# A minibinder's interface with a mycobacterial YbaB/EbfC protein

The target was a nucleoid-associated protein of the YbaB/EbfC family from Mycolicibacterium, possibly a single domain of it. Its site was a largely helical, leucine-rich surface with charged residues along the edges.

Target sequence: MTGPRSSSWDDDEDQDDWNSPSAQDDSPSGQDDETGEPQEMLFTVTNPRGTVSVTALANGQPVHVELAPEVVDMPESQLSEEISVIAGLATQNARAGQHLLASALLQRLGHDRTSTLGFLERELGLPSPDAVLAHKAHVFATRYANDDWSA

Starting binder, a 68-residue minibinder: KEEFFNDSVKELIEAALEFLRELMGPSEEELEEFEREFMEAVERKPKNEREAMTYVVIMFLEYLSKFN

Predicted structure:
Amino acid sequence: MTGPRSSSWDDDEDQDDWNSPSAQDDSPSGQDDETGEPQEMLFTVTNPRGTVSVTALANGQPVHVELAPEVVDMPESQLSEEISVIAGLATQNARAGQHLLASALLQRLGHDRTSTLGFLERELGLPSPDAVLAHKAHVFATRYANDDWSA
Amino acid sequence: KEEFFNDSVKELIEAALEFLRELMGPSEEELEEFEREFMEAVERKPKNEREAMTYVVIMFLEYLSKFN
């Protein structure tokens, strides 16, 4: 047994630390440096309503969906579509993370940023962080336009 | 031999191994195995420099994902 913190139970050791191994897994990774093994890098997107959060692994695979209680009032088809949209955004965020890591590697060799960007998008299908951010902003602006859209 | 198609791919493999060392802290045996696998991939699969670089980057990301 590695310790009382191997389960997801909160023992309040880092409760006030938002980016530790907590229920709010927005952390890019949990670290345990002594073993030299990297922790999982996780990428979470939450819809503007705060009712759906999807978390993806670094490879873009969604692994966790968290729903607020308010979703019980949603039609099932509407909820399913919402989850699919947010999961796609989480997947894109994870791929942007891979783009950053691969870009860091290639730039250590002196490759210019333009060539690196094109290579990663064309050969590896890795969207740039700017493209992912713009796509997310577009989805949020169009999908949730009626939530607080002024008259 | 020392070129594995050219200096750019060899340098990419060396940079990838160094980055893996920094991020994962692997043992020396693991690093030697990573290097062997990188070299095997670029010797036999790629048709040109760009494809070789693609394989190295893919393997680099794959190794990092296995520790996630």

Every structure and binding outcome described here was computed, not measured.

At the start, the binder's helix 1 lay against the target's Leu105, Leu106, Leu109 and Arg108, while helix 3 ran from the target's Phe119, Glu123 and Leu124 to its Gln98 and Leu101. Each step made one or more replacements in the best design so far, called the template, and was judged against it.

## The helix 3 face and its flanks

In step 1, the M24K and L61I variant was predicted to show far weaker binding than the template. The binder's Met24 had only grazed the target's Pro38, whereas Leu61 had rested on the target's Gln98 and Ala102. Isoleucine branches closer to the backbone and may have fitted poorly, but the variant could not be placed reliably, and the lysine may have contributed.

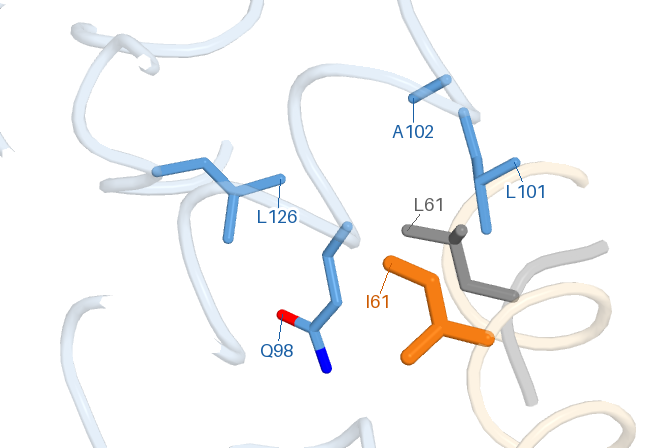
L61I beside the target's Gln98, Leu101, Ala102 and Leu126, with the old side chain gray, the new one orange and target residues blue. Only one of the repeated predictions is pictured each time, with dashes for its possible hydrogen bonds; the text follows the consensus of the predictions, so the two can differ.

The thing to know about T54V, in step 2, was that it strengthened the modelled interaction. The binder's Thr54 had touched the target's Phe119; valine kept that contact and also met the target's Glu123. Exchanging a hydroxyl for a methyl preserved the shape and probably suited the nonpolar ring better. This variant became the template.

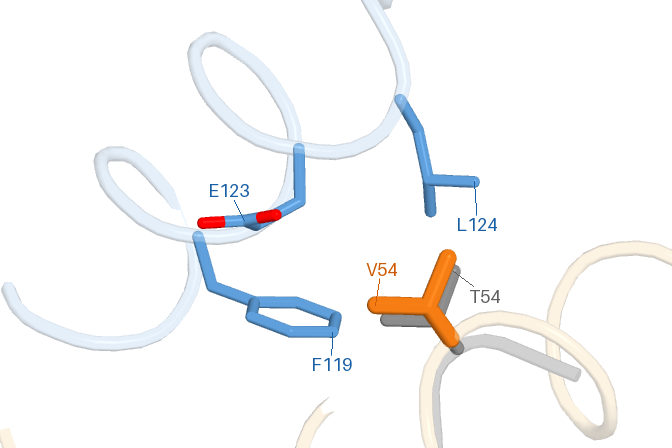
T54V with the target's Phe119, Glu123 and Leu124.

One would have expected the V57A and L61M variant of step 3 to bind much more weakly than the template. The binder's Val57 had covered the target's Leu124, and Leu61 its Gln98 and Ala102. Alanine may have left a gap, and flexible methionine may have been a poor substitute, but no dependable complex emerged to show either effect.

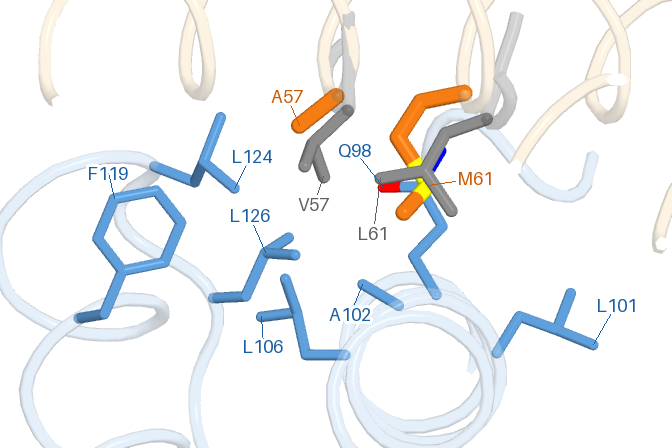
L61M and V57A laid onto the earlier pose, near the target's Gln98, Ala102 and Leu124.

In step 4, the E22K and F67H variant bound far worse in the prediction. The binder's Glu22 had formed a salt bridge with the target's Arg108, while Phe67 had merely brushed the target's Gln39. Placing a positive charge opposite arginine was the likelier problem, although the variant's position was too uncertain to confirm it.

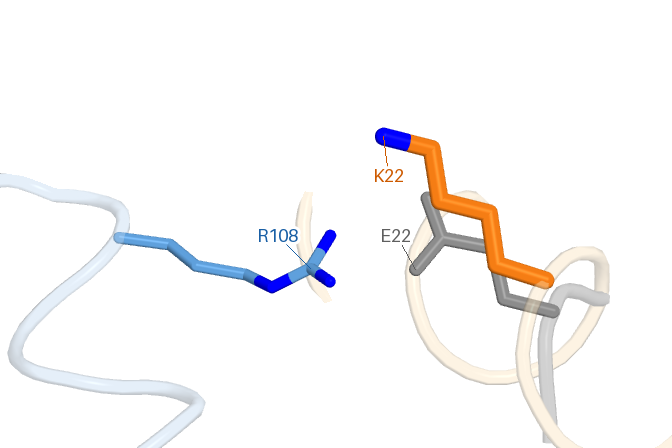
E22K laid onto the earlier pose, opposite the target's Arg108.

## The leucine patch and the binder's C-terminal end

For L12Y with E22Y, in step 5, the computed call was far worse. The binder's Leu12 had nestled among the target's Leu105, Leu106 and Leu109, where a rigid ring with a hydroxyl might fit badly. The other tyrosine removed the charge that paired with the target's Arg108. Either could explain why no convincing arrangement was found.

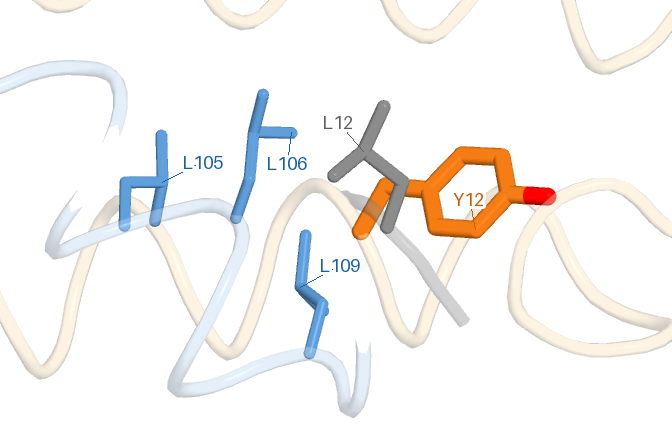
L12Y among the target's Leu105, Leu106 and Leu109.

The S65I variant of step 6 was predicted to show binding on par with the template. The binder's Ser65 had scarcely reached the target's Ala58 and Asn59; isoleucine settled against them and the target's Gln98. Meanwhile, the binder's Asn68 lost contact with the target's Glu40, perhaps offsetting the gain. The template was unchanged.

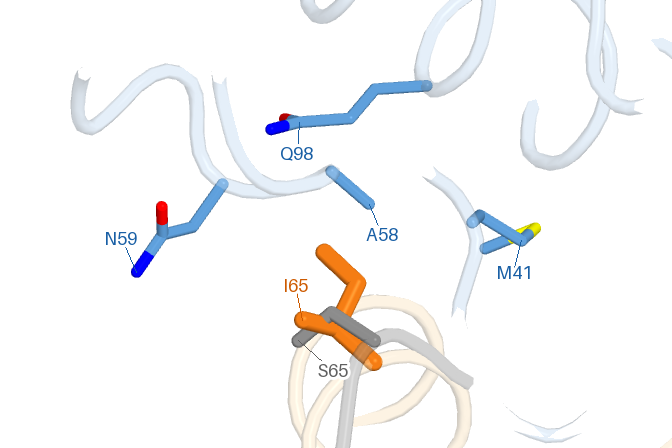
S65I with the target's Met41, Ala58, Asn59 and Gln98.

What mattered about F60L, in step 7, was that it greatly weakened the predicted interaction. The binder's Phe60 had spanned the target's Leu101 and Leu105, and the variant had no trustworthy docked position. Since leucine is also hydrophobic, this lone replacement suggested that the ring's size and flat shape mattered.

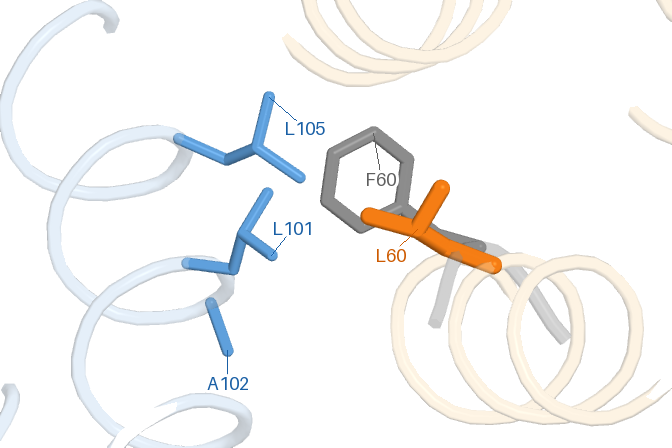
F60L with the target's Leu101, Ala102 and Leu105.

One would have expected the step 8 variant, carrying Y55I, V57I and N68Q, to bind more tightly than the template. The binder's Ile57 kept valine's contact with the target's Leu124 and extended to its Leu106, plausibly filling more hydrophobic space. Asn68 had touched the target's Glu40 and Met41; the longer Gln68 hydrogen-bonded to the Met41 backbone and leaned on the target's Met41 and Leu57. Binder position 55 made no lasting contact either way. Elsewhere, the binder's Ser65 gained the target's Asn59, and Leu61 lost the target's Ala102. All three replacements entered the template, with the credit unresolved.

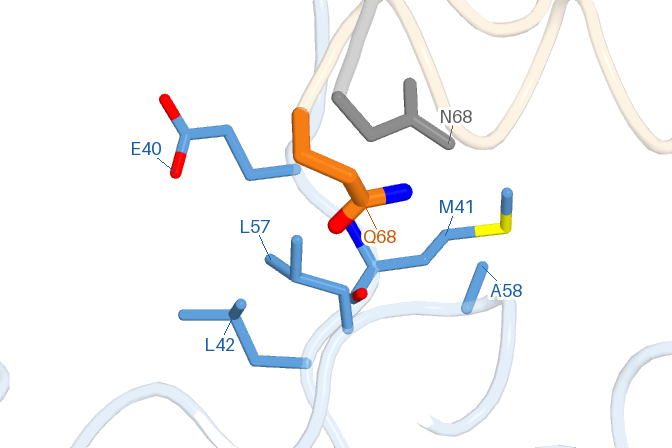
N68Q near the target's Glu40, Met41 and Leu57, with the old binder laid onto the new pose.

In step 9, the L12Q and A16R variant was modelled as binding far worse. The binder's Leu12 had lain on the target's Leu105 and Leu109, and Ala16 on Leu105. No credible complex resulted, plausibly because an amide and a bulky charged group are costly to bury against leucines.

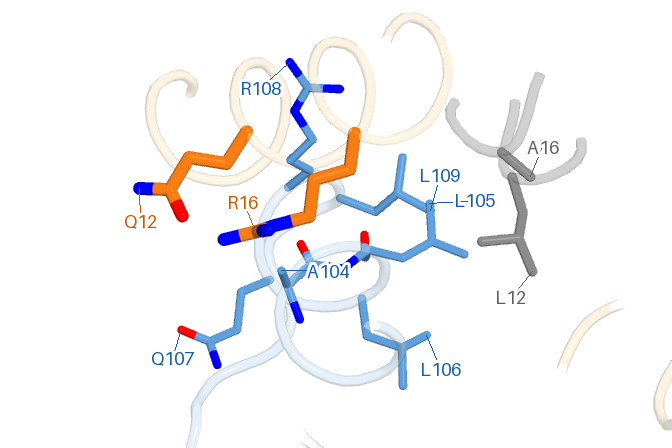
L12Q and A16R laid onto the earlier pose, near the target's Leu105, Arg108 and Leu109.

For F60H, in step 10, the predicted call was far worse. Histidine retained the binder's contact with the target's Leu105 but lost Leu101, and the binder's Gln68 stopped resting on the target's Met41. New contacts from the binder's Phe4 to the target's Ser115 and Thr116, and a hydrogen bond from Asp7 to the target's His111, did not compensate. A smaller, polar ring apparently could not replace phenylalanine.

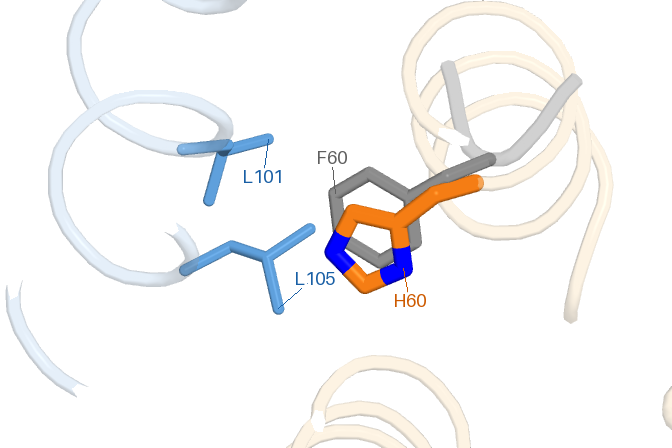
F60H with the target's Leu101 and Leu105.

## Helix 1 and neighboring contacts

In step 11, the F5W and A16Y variant was expected to show much weaker binding than the template. The binder's Phe5 had no persistent target contact, but Ala16 sat directly against the target's Leu105. Tyrosine may have crowded that spot, though the variant's placement was unreliable and tryptophan could not be excluded as a cause.

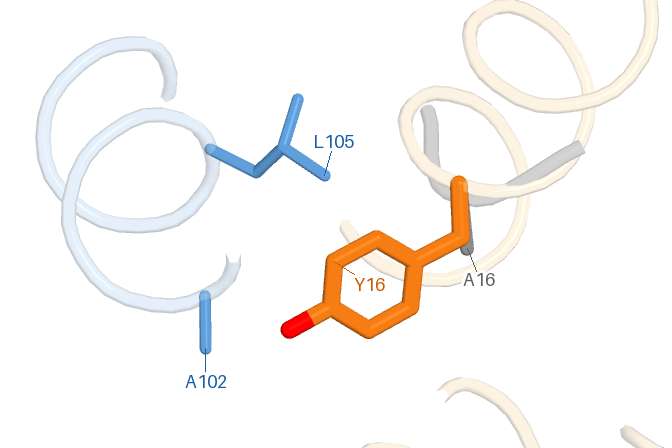
A16Y with the target's Ala102 and Leu105.

The point about L23Q, in step 12, was that it left the predicted interaction essentially alone. The binder's Leu23 had only skimmed the target's Leu101, and glutamine held no regular contact. Neighboring contacts were both gained and lost. This peripheral position seemed to tolerate polarity, but the replacement was not kept.

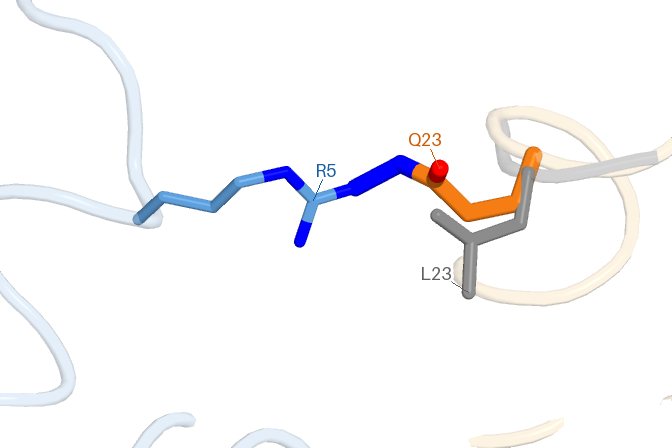
L23Q and the target's Arg5, with the old binder laid onto the new pose.

One would have expected the F19M and E28D variant of step 13 to bind more tightly than the template. The binder's Met19 touched the same target residues as phenylalanine had, Ala104, Leu105 and Arg108, while position 28 in helix 2 made no steady contact before or after. The binder shifted, perhaps aided by methionine's flexibility, but the contacts did not explain the gain. Both replacements were carried forward.

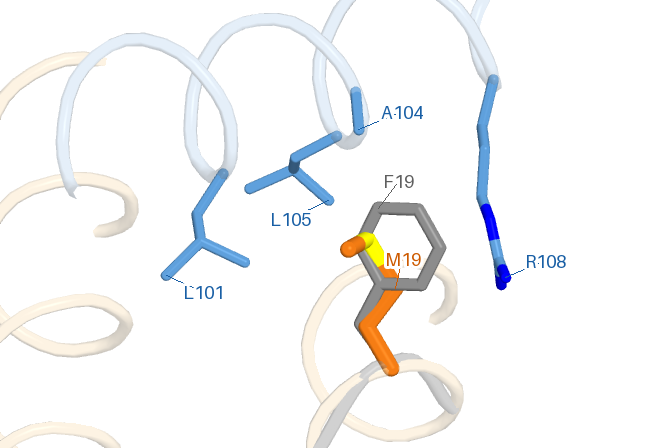
F19M near the target's Leu101, Ala104, Leu105 and Arg108, with the old binder laid onto the new pose.

## The polar rims and the packing between them

In step 14, the V54T and L61I variant bound worse in the model. The binder moved, yet position 54 still met the target's Phe119, and position 61 its Gln98 and Ala102. Restoring the hydroxyl undid step 2 and probably cost something; isoleucine's share could not be separated.

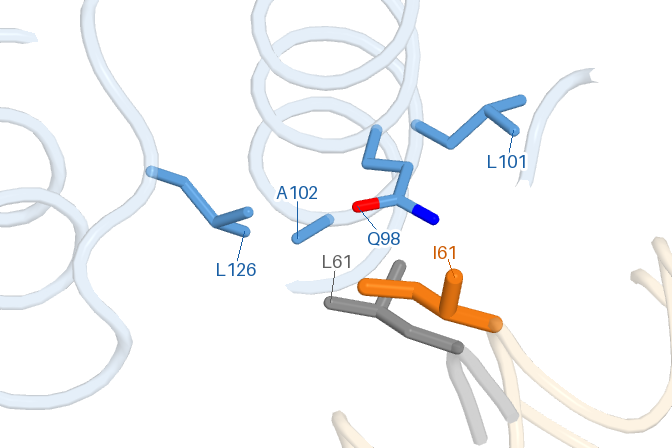
L61I with the target's Gln98, Leu101, Ala102 and Leu126.

For E22L with L23Y, in step 15, the computed call was worse. The binder's salt bridge to the target's Arg108 disappeared, as did the slight contact between position 23 and the target's Leu101. Neither new side chain found a stable partner, though the binder shifted and Val54 reached the target's Glu123. The missing charge was the more plausible cause.

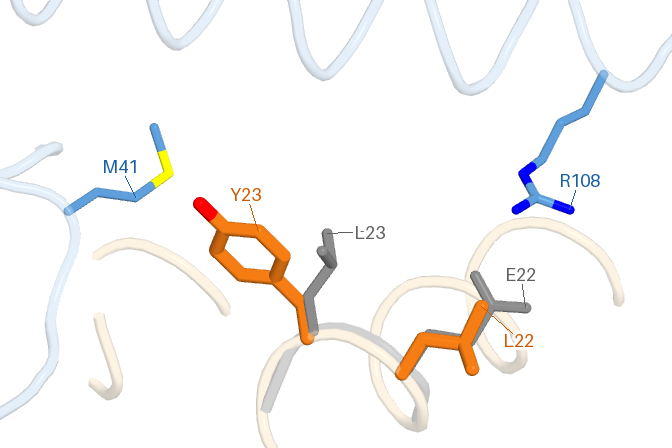
E22L and L23Y with the target's Met41 and Arg108, the old binder laid onto the new pose.

The I58R and S65I variant of step 16 was predicted to show stronger binding than the template. The binder's Arg58 preserved isoleucine's contact with the target's Leu124 and added a hydrogen bond to the backbone of its Glu123, using both a long nonpolar stem and a polar tip. Ile65 reached beyond serine's partner, the target's Asn59, to Ala58 and Gln98. As the complex adjusted, the binder's Arg50 gained the target's Phe119, and Leu61 the target's Leu101. S65I alone had been neutral in an earlier template, hinting at arginine or the combination. Both joined the template.

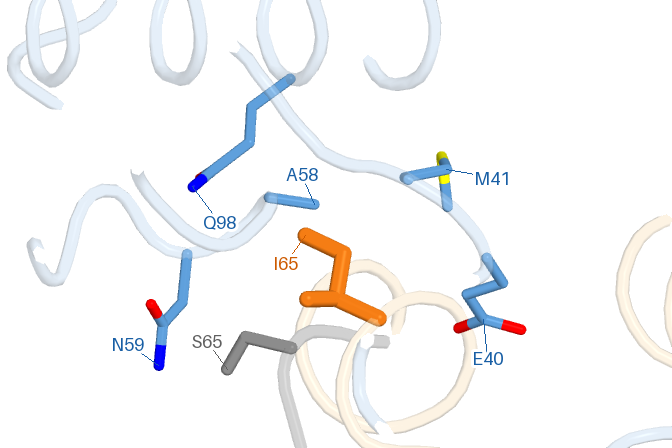
S65I with the target's Ala58, Asn59 and Gln98.

The thing to know about K47G with F67L, in step 17, was that it hardly altered the predicted interaction. Neither binder loop position engaged the target consistently, before or after. The binder's Gln68 regained a hydrogen bond to the target's Met41 backbone without evident benefit, and the template stayed as it was.

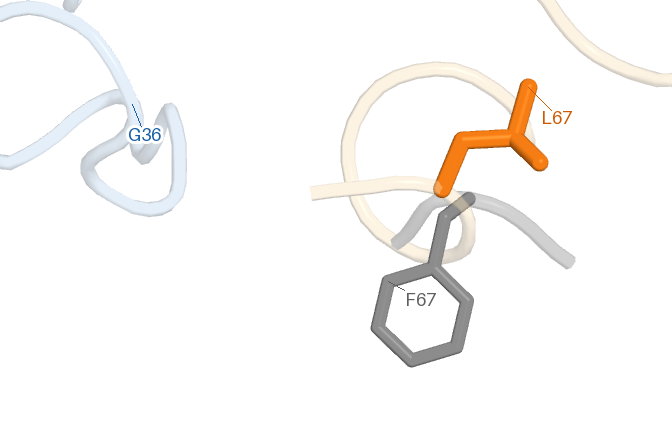
F67L with the target's Gly36.

One would have expected the A15V and A16L variant of step 18 to bind far more weakly than the template. The binder's Val15 turned light contacts with the target's Leu105, Arg108 and Leu109 into firmer ones, and Leu16 still met Leu105. However, the binder's Arg50 lost the target's Phe119 and its salt bridge to the target's Glu123. Added bulk on helix 1 may have levered helix 3 away.

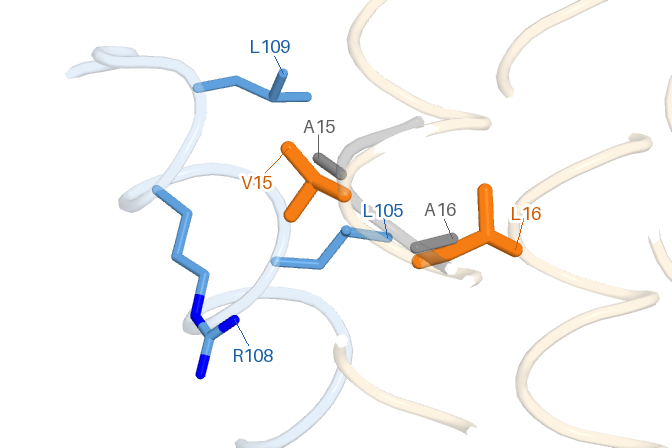
A15V and A16L with the target's Leu105, Arg108 and Leu109.

In step 19, the E22Y, I57V and F60V variant was computed to bind far worse. The binder's Tyr22 exchanged the salt bridge with the target's Arg108 for contact with its Trp18 and a backbone hydrogen bond to its Gln39. Val57 kept the target's Leu106 and Leu124 but lost Phe119, while Val60 lost the target's Leu101 and hardly reached Leu105. The binder shifted, and both smaller side chains probably left the core underfilled.

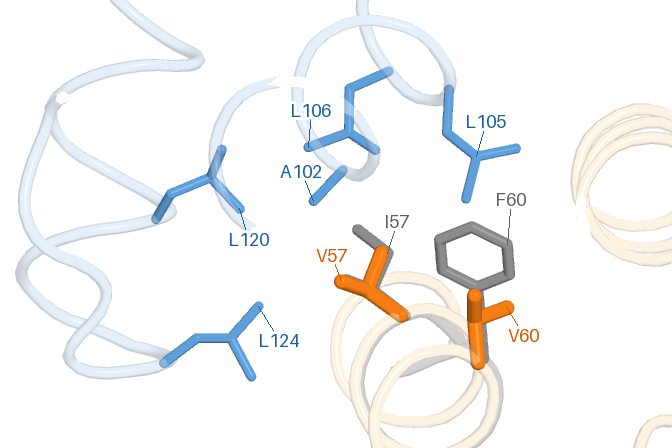
I57V and F60V near the target's Leu105, Leu106 and Leu124, with the old binder laid onto the new pose.

## The interface as a whole

The best design came from step 16 and carried F19M, E28D, T54V, Y55I, V57I, I58R, S65I and N68Q. Its interface was modelled confidently, and its predicted binding was far better than the starting design's.

Final sequence: KEEFFNDSVKELIEAALEMLRELMGPSDEELEEFEREFMEAVERKPKNEREAMVIVIRMFLEYLIKFQ

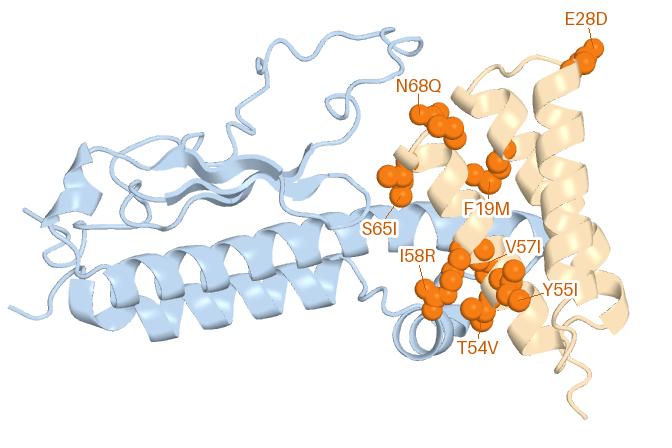
The final complex, with the target pale blue, the binder pale orange and side chains that differ from the start as orange spheres.

The predictions favored a closely fitted hydrophobic core. On the binder's helix 1, that meant Leu12, a small Ala16 and Met19 around the target's Leu105. On helix 3, it meant Val54 and Ile57 against the target's Phe119 and Leu124, Phe60 across its Leu101 and Leu105, and Leu61 and Leu64 on its Leu101, with Ile65 reaching the target's Ala58 and Asn59. At the rims, they favored an acidic binder residue at 22 facing the target's Arg108, and arginines at 50 and 58 engaging the target's Glu123.

The clearest things to avoid, by these predictions, were a smaller or polar side chain at binder position 60 and a hydroxyl at 54. Evidence from combined replacements also argued against polarity at 12, bulk at 16, shrinking 57, replacing Leu61 and removing the negative charge at 22.